This report concerns a nanobody, a single-domain antibody of 112 residues, directed at a two-component LuxR family transcriptional regulator from Pirellulaceae. The sequence used may cover only one domain of that protein. Both chains were numbered sequentially from the first residue shown.

Target sequence: MNAQIQSIVYVVDDDDVVLRAVVRCLEQVGHHVVPFRSAEDFLDQYQDNHVGCLVLDLCLTGMNGHRLQEELRERDICIPILFMSGHASIQDATQSFRMGAVDFLEKPLDIECLKRRVAAAIEKDRSRRKKKRRLDEIGRLIDGLTDREREIMRLVVDGMATKKIAHQLDISPKTVEVHRSNITKRMCVESVAQLVGMVTEYRLANES

Starting binder sequence: EVQLVESGGGLVQAGGSLRLSCVASGITIKGKFMAWYRQPPGNERDWVATITGDFTLYADSVKGRFTVSRDNAKNTLYLQMNSLEPEDTATYYCWDPIRSIWGQGTLVTVSS

Folding the sequences together gives this model.
Amino acid sequence: MNAQIQSIVYVVDDDDVVLRAVVRCLEQVGHHVVPFRSAEDFLDQYQDNHVGCLVLDLCLTGMNGHRLQEELRERDICIPILFMSGHASIQDATQSFRMGAVDFLEKPLDIECLKRRVAAAIEKDRSRRKKKRRLDEIGRLIDGLTDREREIMRLVVDGMATKKIAHQLDISPKTVEVHRSNITKRMCVESVAQLVGMVTEYRLANES
Amino acid sequence: EVQLVESGGGLVQAGGSLRLSCVASGITIKGKFMAWYRQPPGNERDWVATITGDFTLYADSVKGRFTVSRDNAKNTLYLQMNSLEPEDTATYYCWDPIRSIWGQGTLVTVSS
Repeated sequence: MNAQIQSIVYVVDDDDVVLRAVVRCLEQVGHHVVPFRSAEDFLDQYQDNHVGCLVLDLCLTGMNGHRLQEELRERDICIPILFMSGHASIQDATQSFRMGAVDFLEKPLDIECLKRRVAAAIEKDRSRRKKKRRLDEIGRLIDGLTDREREIMRLVVDGMATKKIAHQLDISPKTVEVHRSNITKRMCVESVAQLVGMVTEYRLANES
Repeated sequence: EVQLVESGGGLVQAGGSLRLSCVASGITIKGKFMAWYRQPPGNERDWVATITGDFTLYADSVKGRFTVSRDNAKNTLYLQMNSLEPEDTATYYCWDPIRSIWGQGTLVTVSS
């Protein structure tokens, strides 16, 4: 039995007709869809532990769609958002994209378009979560190094030769080589070249 | 710990009725999204019904015949299945997707 869900599509709209149409459409093509009538209900129940996307009506009673988008950003939740609106304005679409929405759809919804845009949003989230897991793993490995190992790692990644590292830190070149071997083992890499690649990836992802 | 336990399956004649139960423990199901799915023999799991709050929705194949409901006092989700057809033969599962929890399922067999 498949014990885990691959992805979830969340739908927030206070119009039951729209909710029913979207759920039926997406479930028929194999998506697992979780509908909510309000942004508040979505926030109360949402857990950021599944690949997915959020199909979000812009004009909700209570907390509206842009307010929900802001709330998700404040909570550091990066689920892809596709807005729906019956009255699409350039201003509304512009604000949505500036705040990080991945798409903006006009009502009445084109069912085939909805299917394609949801599939694309899910793949975007899957890629983002995979990259985040990779970077988090690298970060944990770095945090597992001693302060001395981390210092030597920085110098190695910056291209400094063992002899220069030894001189700068006032230790023997043999001691530097022992540290480099330990760093390679703790970072779960087979070579200094792999170490440089891994740490460079991590540094670039953390530079905003 | 969170568990969902389905029961009420069995053998029934075409045209008959069954009521399935899904007892939840470790969570309160009041107002929350819950769903029924079914897996026919040798096939993929198909969506049957969704309930969240008072909002309910059904797959076309069961609309008008099946009713999903819940009893908050017993923390139990129900699926009332009427006018059963041989095509309804499947293992039925309740599902909480937010916590990624499935029950173990209950087998329904509809004989002609």

All structures and effects reported here were expected from a structure prediction model, not measured, and may not reflect real binding.

The site posed a mixed chemical problem. One part was greasy: target residues Ile8, Val33, Val34, Pro35 and Phe36 lay in strands, with Leu19 and Val23 on a neighbouring helix. Around this lay charge, mainly Arg20, Arg24 and Arg37, with Asp16 and Glu27 as acidic counterparts. A third part, formed by Gln45, Gln47, Asn49 and His50, was polar. A binder therefore had to bury hydrophobic surface while satisfying charged and polar groups.

In the starting model, binder Phe55 in CDR2 packed against Asp16, Leu19, Arg20, Pro35 and Arg37, and Leu57 lay against Arg20, Val23 and Arg24. Trp47 also covered the helix. Phe33 in CDR1 packed on Val34 and Pro35, while CDR3 reached the polar loop through Ile98 and Ser100. Each mutant below was compared with the incumbent, the best design up to that point.

## R99D

In the presence of R99D, a CDR3 mutation, predicted binding to the target appeared greatly diminished, and the starting design remained the incumbent. Arg99 had made only slight contact with target Gln47. No trustworthy pose was obtained for the mutant, so the surroundings of Asp99 could not be read. The mutation replaced a positive side chain with a negative one, and this charge reversal may have been the cause.

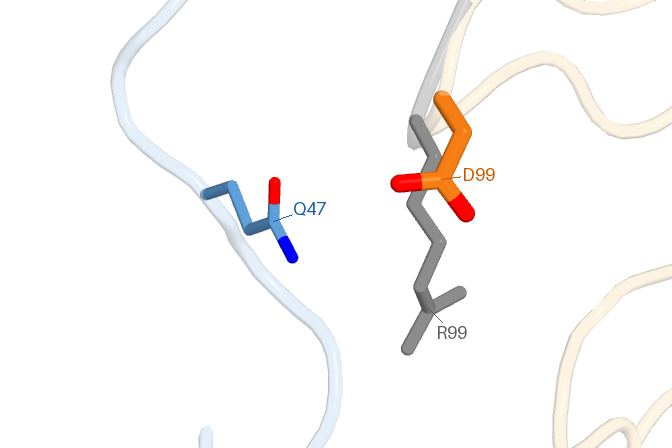
Close-up of R99D with target residue Gln47; the old side chain is gray, the new one orange and the target blue. Throughout, dashed lines are the polar contacts of just the one model drawn; the text follows the consensus of the predictions, so the two can differ.

## T52S

With T52S in place in CDR2, the target was predicted to be engaged better than by the incumbent, and the mutation was carried forward. Thr52 had only grazed target Pro35; Ser52 touched Pro35 and Phe36 just as lightly. The two side chains share a hydroxyl, and serine is smaller by one methyl group. These contacts did not explain the gain.

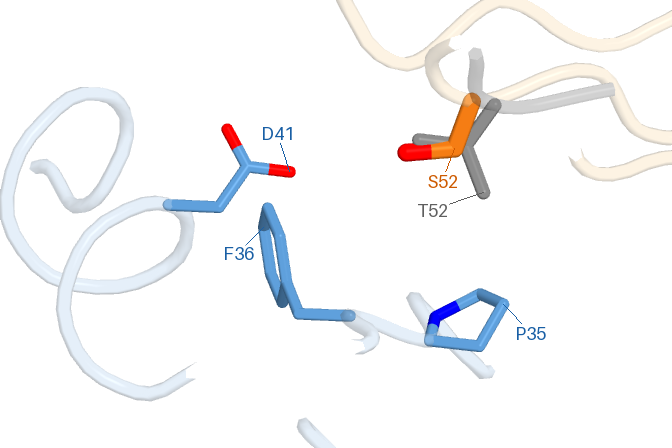
Close-up of T52S with target residues Pro35, Phe36 and Asp41.

## T28N/L57D

Judged against the incumbent, the T28N/L57D variant's predicted hold on the target was firmer, and both mutations were kept. Residue 28, in CDR1, had no steady target contact before or after. In CDR2, Leu57 had packed on target Arg20 and Val23, whereas Asp57 packed on Arg20 and formed salt bridges with Arg20 and Arg24. Opposite charges offer a likely reason for the gain, although this double mutant alone could not separate the two mutations.

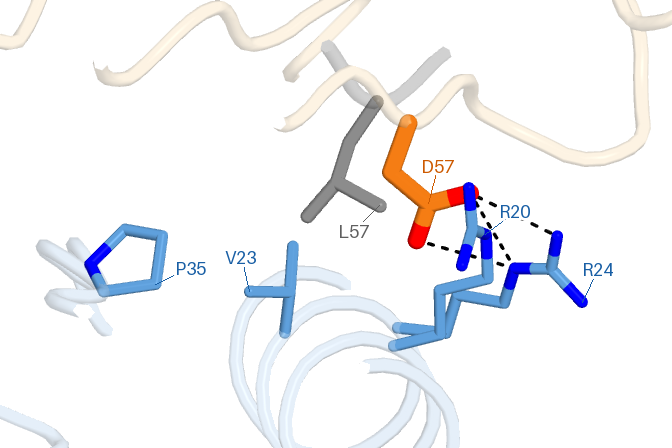
Close-up of L57D with target residues Arg20, Val23, Arg24 and Pro35.

## G31E

When G31E was made in CDR1 of this binder, predicted binding to the target went down sharply, so the incumbent stood. Gly31 had lightly touched target Gln45, and Glu31 did the same. Elsewhere the model even gained contacts: the backbone of Ile98 hydrogen-bonded to Asn49, and Trp102 packed on Ile5. The contacts therefore left the loss unexplained.

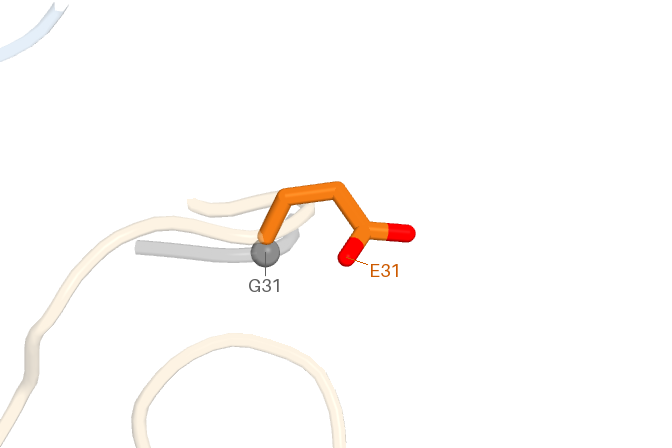
Close-up of G31E, with no target residue close enough to be drawn.

## I98Y/S100G

Once I98Y/S100G was made in CDR3, the predicted interaction with the target was severely undermined, and neither mutation was retained. Ile98 had packed on target Val34, Gln45 and Gln47, with a backbone hydrogen bond to His50; Ser100 had also hydrogen-bonded to His50. The mutant gave no reliable pose. Glycine has no side chain with which to replace serine's hydroxyl, a possible contributor, but the two mutations were not separated.

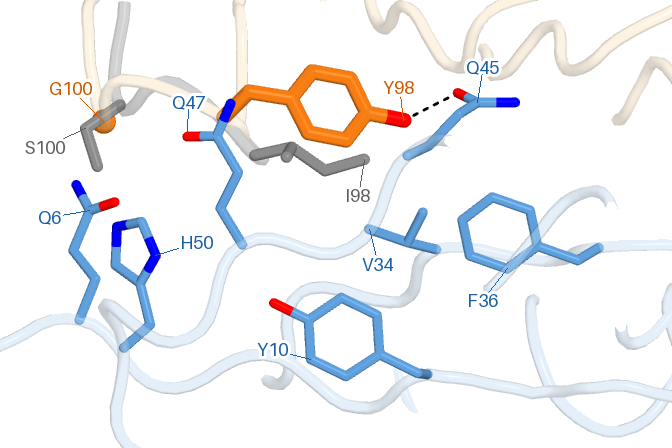
Close-up of I98Y/S100G with target residues Gln6, Tyr10, Val34, Phe36, Gln45, Gln47 and His50.

## D57L

In the presence of D57L, which restored the original CDR2 residue, predicted binding to the target appeared diminished, and Asp57 stayed in the incumbent. Leu57 again packed on target Arg20 and Val23, but the salt bridges to Arg20 and Arg24 were gone. Because this mutation was made alone, it isolated the benefit of aspartate over leucine at this position. The likely reason was charge pairing, which leucine cannot provide.

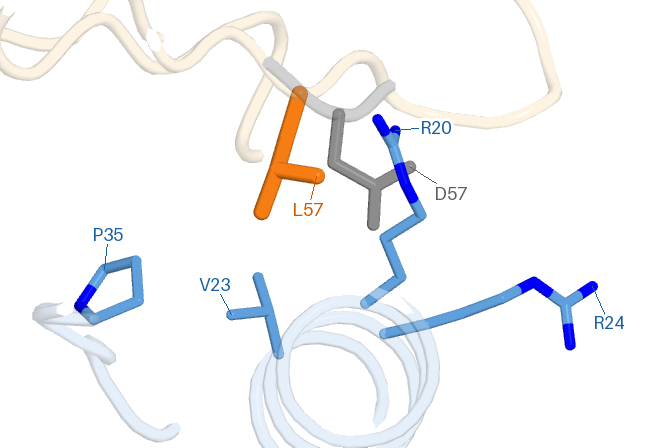
Close-up of D57L with target residues Arg20, Val23, Arg24 and Pro35.

## D57E/W95R

With D57E/W95R in place, one mutation in CDR2 and one in CDR3, the target was predicted to be engaged worse than by the incumbent, which was left unchanged. Glu57 kept a salt bridge with target Arg20 but not with Arg24. Trp95 had packed on His32; Arg95 instead packed on Ile5 and hydrogen-bonded to the backbone of Ala3. The whole pose shifted. Binder Asp96 gained a hydrogen bond to Gln45, while Tyr37 lost one to Glu27, and Trp47 and Thr50 lost their packing on Val23 and Pro35. The weaker charge pairing and the lost packing may both have mattered; their shares could not be assigned.

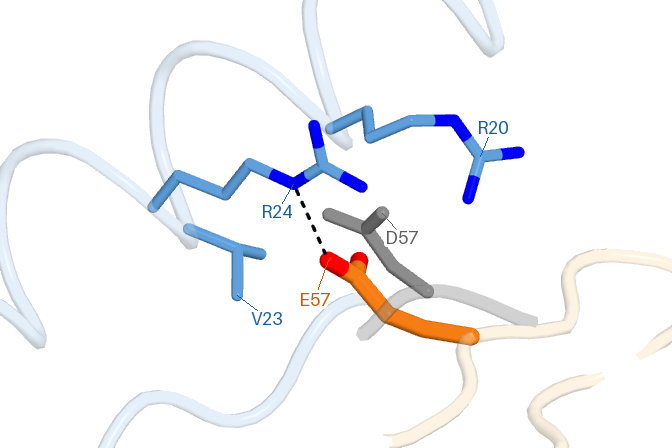
Close-up of D57E with target residues Arg20, Val23 and Arg24.

## D57S

Judged against the incumbent, the D57S variant's predicted hold on the target was far looser, and Asp57 was kept. The model no longer placed the binder with confidence, so any contacts of Ser57 remained unknown. Serine is small and uncharged: it offers neither aspartate's charge for target Arg20 and Arg24 nor leucine's greasy bulk. That may be why it fared worse than either.

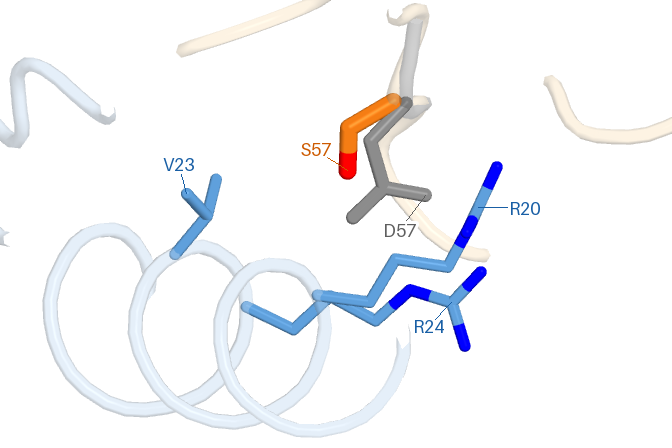
Close-up of D57S, laid onto the earlier design's pose, with target residues Arg20, Val23 and Arg24.

## P97A

When P97A was made in CDR3 of this binder, predicted binding to the target went up, and Ala97 entered the incumbent. Pro97 had made a backbone hydrogen bond to target His50. Ala97 only brushed Ile8, Val34 and His50, but binder Trp102 now packed on Asn2 and Ile5. The added packing by this large aromatic residue may have outweighed the lost hydrogen bond.

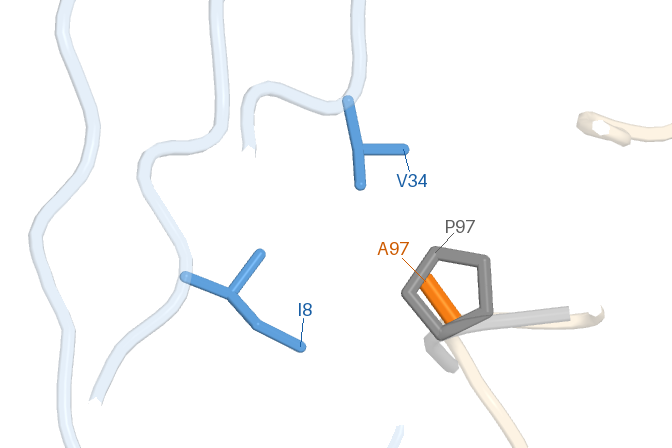
Close-up of P97A with target residues Ile8 and Val34.

## F55L/Y58E

Once F55L/Y58E was made in CDR2, the predicted interaction with the target was severely undermined, and the incumbent was retained. Phe55 had packed on target Asp16, Leu19, Arg20 and Pro35, while Tyr58 had only skimmed Arg24. No dependable pose was returned for the mutant. Leucine is greasy but lacks phenylalanine's aromatic ring, so reduced packing was one possible reason. The pairing left the contribution of each mutation open.

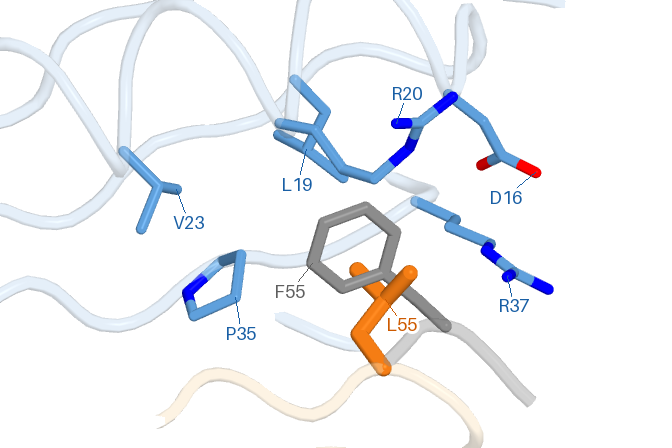
Close-up of F55L with target residues Asp16, Leu19, Arg20, Val23, Pro35 and Arg37.

## F55Y/S100D

In the presence of F55Y/S100D, spanning CDR2 and CDR3, predicted binding to the target appeared greatly diminished, and the incumbent was unchanged. Phe55 had held the same packing on Asp16, Leu19, Arg20 and Pro35; Ser100 had lain lightly against His50. The mutant could not be placed reliably. Tyrosine added a polar hydroxyl and aspartate a negative charge, and either could have been harmful.

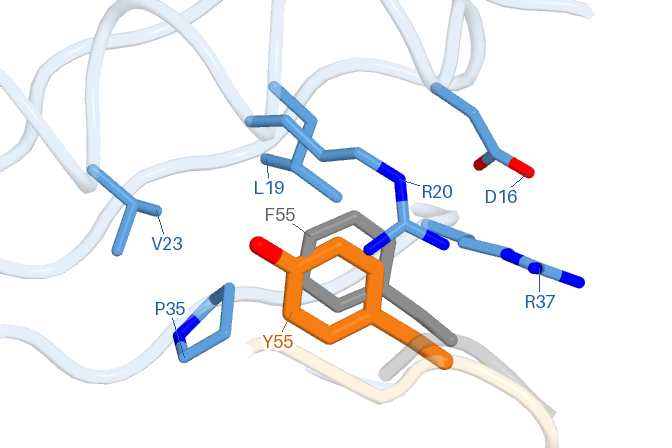
Close-up of F55Y with target residues Asp16, Leu19, Arg20, Val23, Pro35 and Arg37.

## K32L/S100N

With K32L/S100N in place, in CDR1 and CDR3, the target was predicted to be engaged worse than by the incumbent, and both mutations were dropped. Leu32 packed on target Gln45 as Lys32 had, and Asn100 packed on His50 where Ser100 had made only light contact. Binder Trp102, however, lost its packing on Asn2 and Ile5. That loss of aromatic packing may have contributed, but it could not be traced to either mutation.

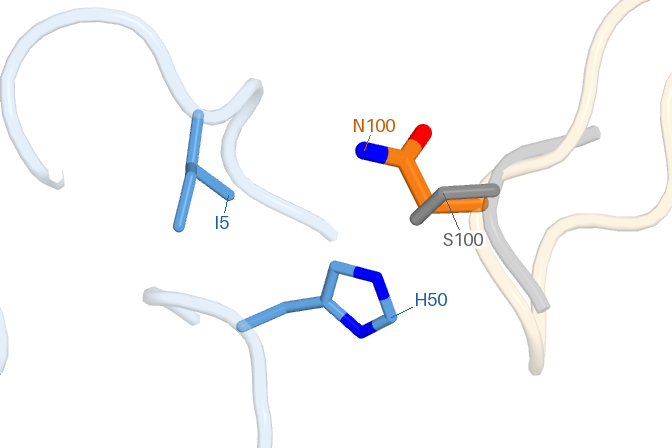
Close-up of S100N with target residues Ile5 and His50.

## G31L/S52E

Judged against the incumbent, the G31L/S52E variant's predicted hold on the target was far looser, and the incumbent stood. Gly31, in CDR1, had slightly touched target Gln45. Ser52, in CDR2, had by now packed on Pro35 and hydrogen-bonded to its backbone. The new contacts could not be judged for want of a confident pose. Both replacements were much larger than the originals, so crowding was possible, with neither mutation singled out.

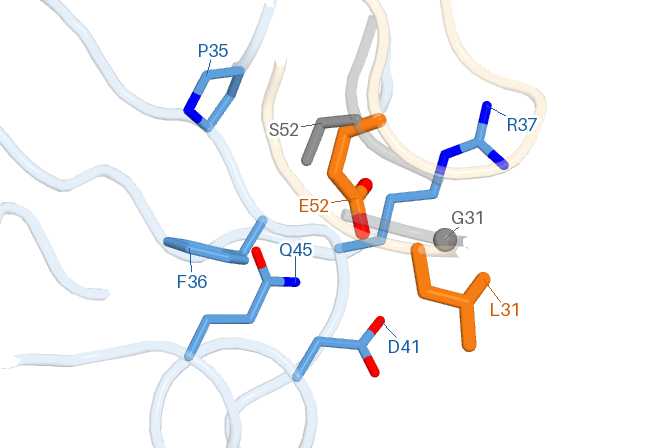
Close-up of S52E and G31L, laid onto the earlier design's pose, with target residues Pro35, Phe36, Arg37, Asp41 and Gln45.

## F55Y

When F55Y was made alone in CDR2 of this binder, predicted binding to the target went down sharply, and Phe55 was kept. Phe55 had packed on target Asp16, Leu19, Arg20 and Pro35; the pose for Tyr55 was too uncertain to interpret. This single mutation was enough to cause a large predicted loss, leaving the effect of S100D in the earlier double mutant unknown. Tyrosine differs from phenylalanine only by a hydroxyl, so the added polarity or size was probably poorly tolerated there.

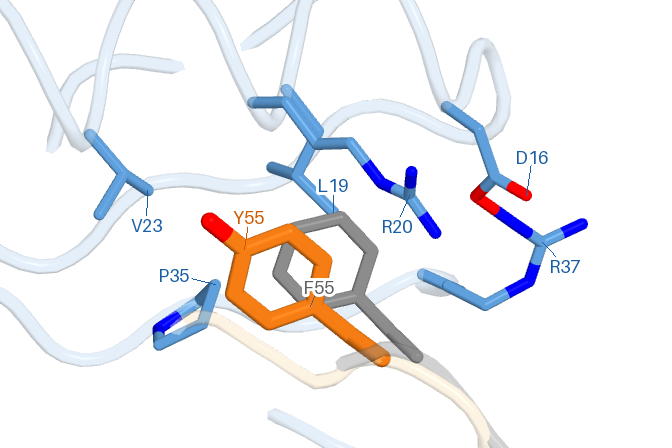
Close-up of F55Y with target residues Asp16, Leu19, Arg20, Val23, Pro35 and Arg37.

## D54Y

Once D54Y was made in CDR2, the predicted interaction with the target was severely undermined, and Asp54 remained. Asp54 had come only slightly into contact with target Arg37, and no firm pose was found for the mutant. The change removed a negative charge near an arginine and introduced a bulky ring. Either could have been responsible.

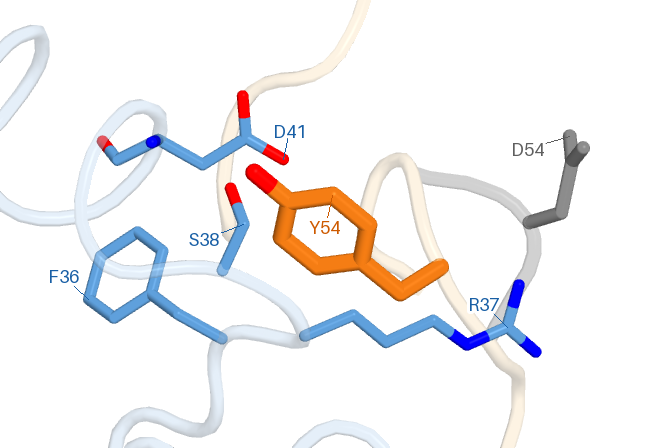
Close-up of D54Y, laid onto the earlier design's pose, with target residues Phe36, Arg37, Ser38 and Asp41.

## S52T/D57L

In the presence of S52T/D57L, which returned two CDR2 positions to their starting residues, predicted binding to the target appeared greatly diminished, and the incumbent was kept. Ser52 had packed on target Pro35 and hydrogen-bonded to its backbone; Asp57 had paired with Arg20 and Arg24. The mutant's pose was unreliable. Losing the charge pairing probably contributed, in line with D57L alone, but the share due to threonine was not isolated.

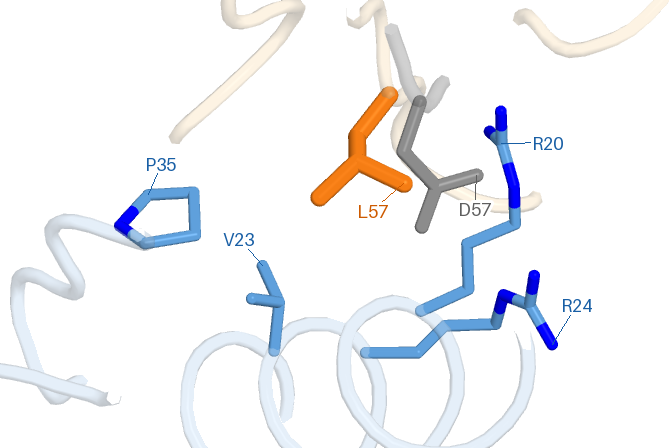
Close-up of D57L with target residues Arg20, Val23, Arg24 and Pro35.

## I98Y/R99K

With I98Y/R99K in place in CDR3, the target was predicted to be engaged better than by the incumbent, and both mutations were adopted. Tyr98 kept the packing of Ile98 on target Gln45 and Gln47 and added a hydrogen bond to Gln47. Lys99 also hydrogen-bonded to Gln47, which Arg99 had scarcely touched. Ala97 gained packing on Val34, while Tyr37 lost its hydrogen bond to His32. Polar side chains meeting a polar glutamine offered a reasonable explanation, with the credit shared between the two mutations.

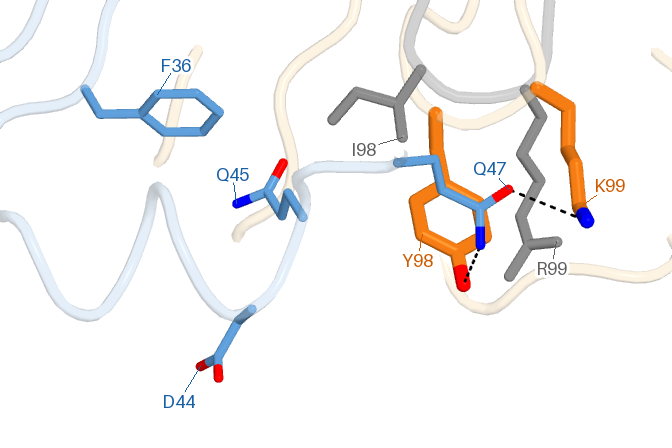
Close-up of I98Y/R99K with target residues Phe36, Asp44, Gln45 and Gln47.

## The resulting design

The I98Y/R99K mutant was the best design overall, and was predicted to bind far better than the starting binder. It carried T28N, T52S, L57D, P97A, I98Y and R99K.

Final binder sequence: EVQLVESGGGLVQAGGSLRLSCVASGINIKGKFMAWYRQPPGNERDWVATISGDFTDYADSVKGRFTVSRDNAKNTLYLQMNSLEPEDTATYYCWDAYKSIWGQGTLVTVSS

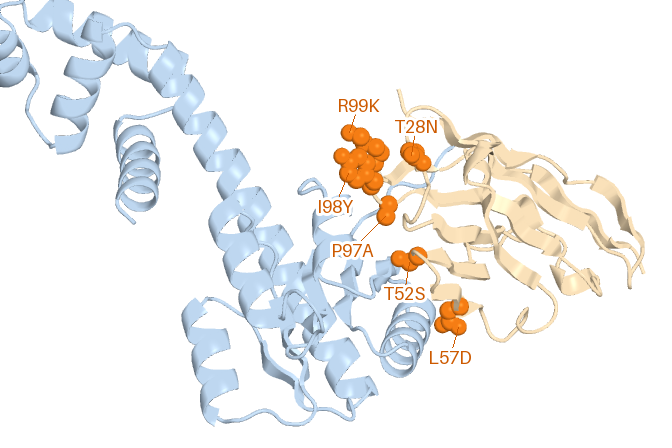
The whole final complex, with the target pale blue, the binder pale orange and the side chains that differ from the start shown as orange spheres.

## What this target wants from a binder

The predictions favored a compact acid at binder position 57, facing target Arg20 and Arg24. Aspartate outperformed leucine and serine in single mutants; glutamate also lost, but only alongside W95R. Position 55 called for phenylalanine against Leu19, Pro35 and the neighbouring charged residues. Tyrosine failed there on its own, and leucine failed together with Y58E. Asp54, near Arg37, was best left alone, at least in preference to tyrosine.

At position 52, small serine was favored over threonine, and glutamate is best avoided, though it was tested only with G31L. Glycine suited position 31: glutamate alone was strongly disfavored, and leucine lost in a pair.

In CDR3, alanine was preferred to proline at position 97. Tyrosine at 98 and lysine at 99 worked as a pair facing Gln47, whereas aspartate at 99 is to be avoided. Ser100, beside His50, is the cautious choice, since glycine, aspartate and asparagine all appeared in losing mutants, but never alone. The same doubt applies to replacing Lys32 with leucine or Trp95 with arginine.

Phe33, Trp47 and Trp102 supplied further aromatic packing in the final model. They were never mutated, so their importance is inferred from contacts alone.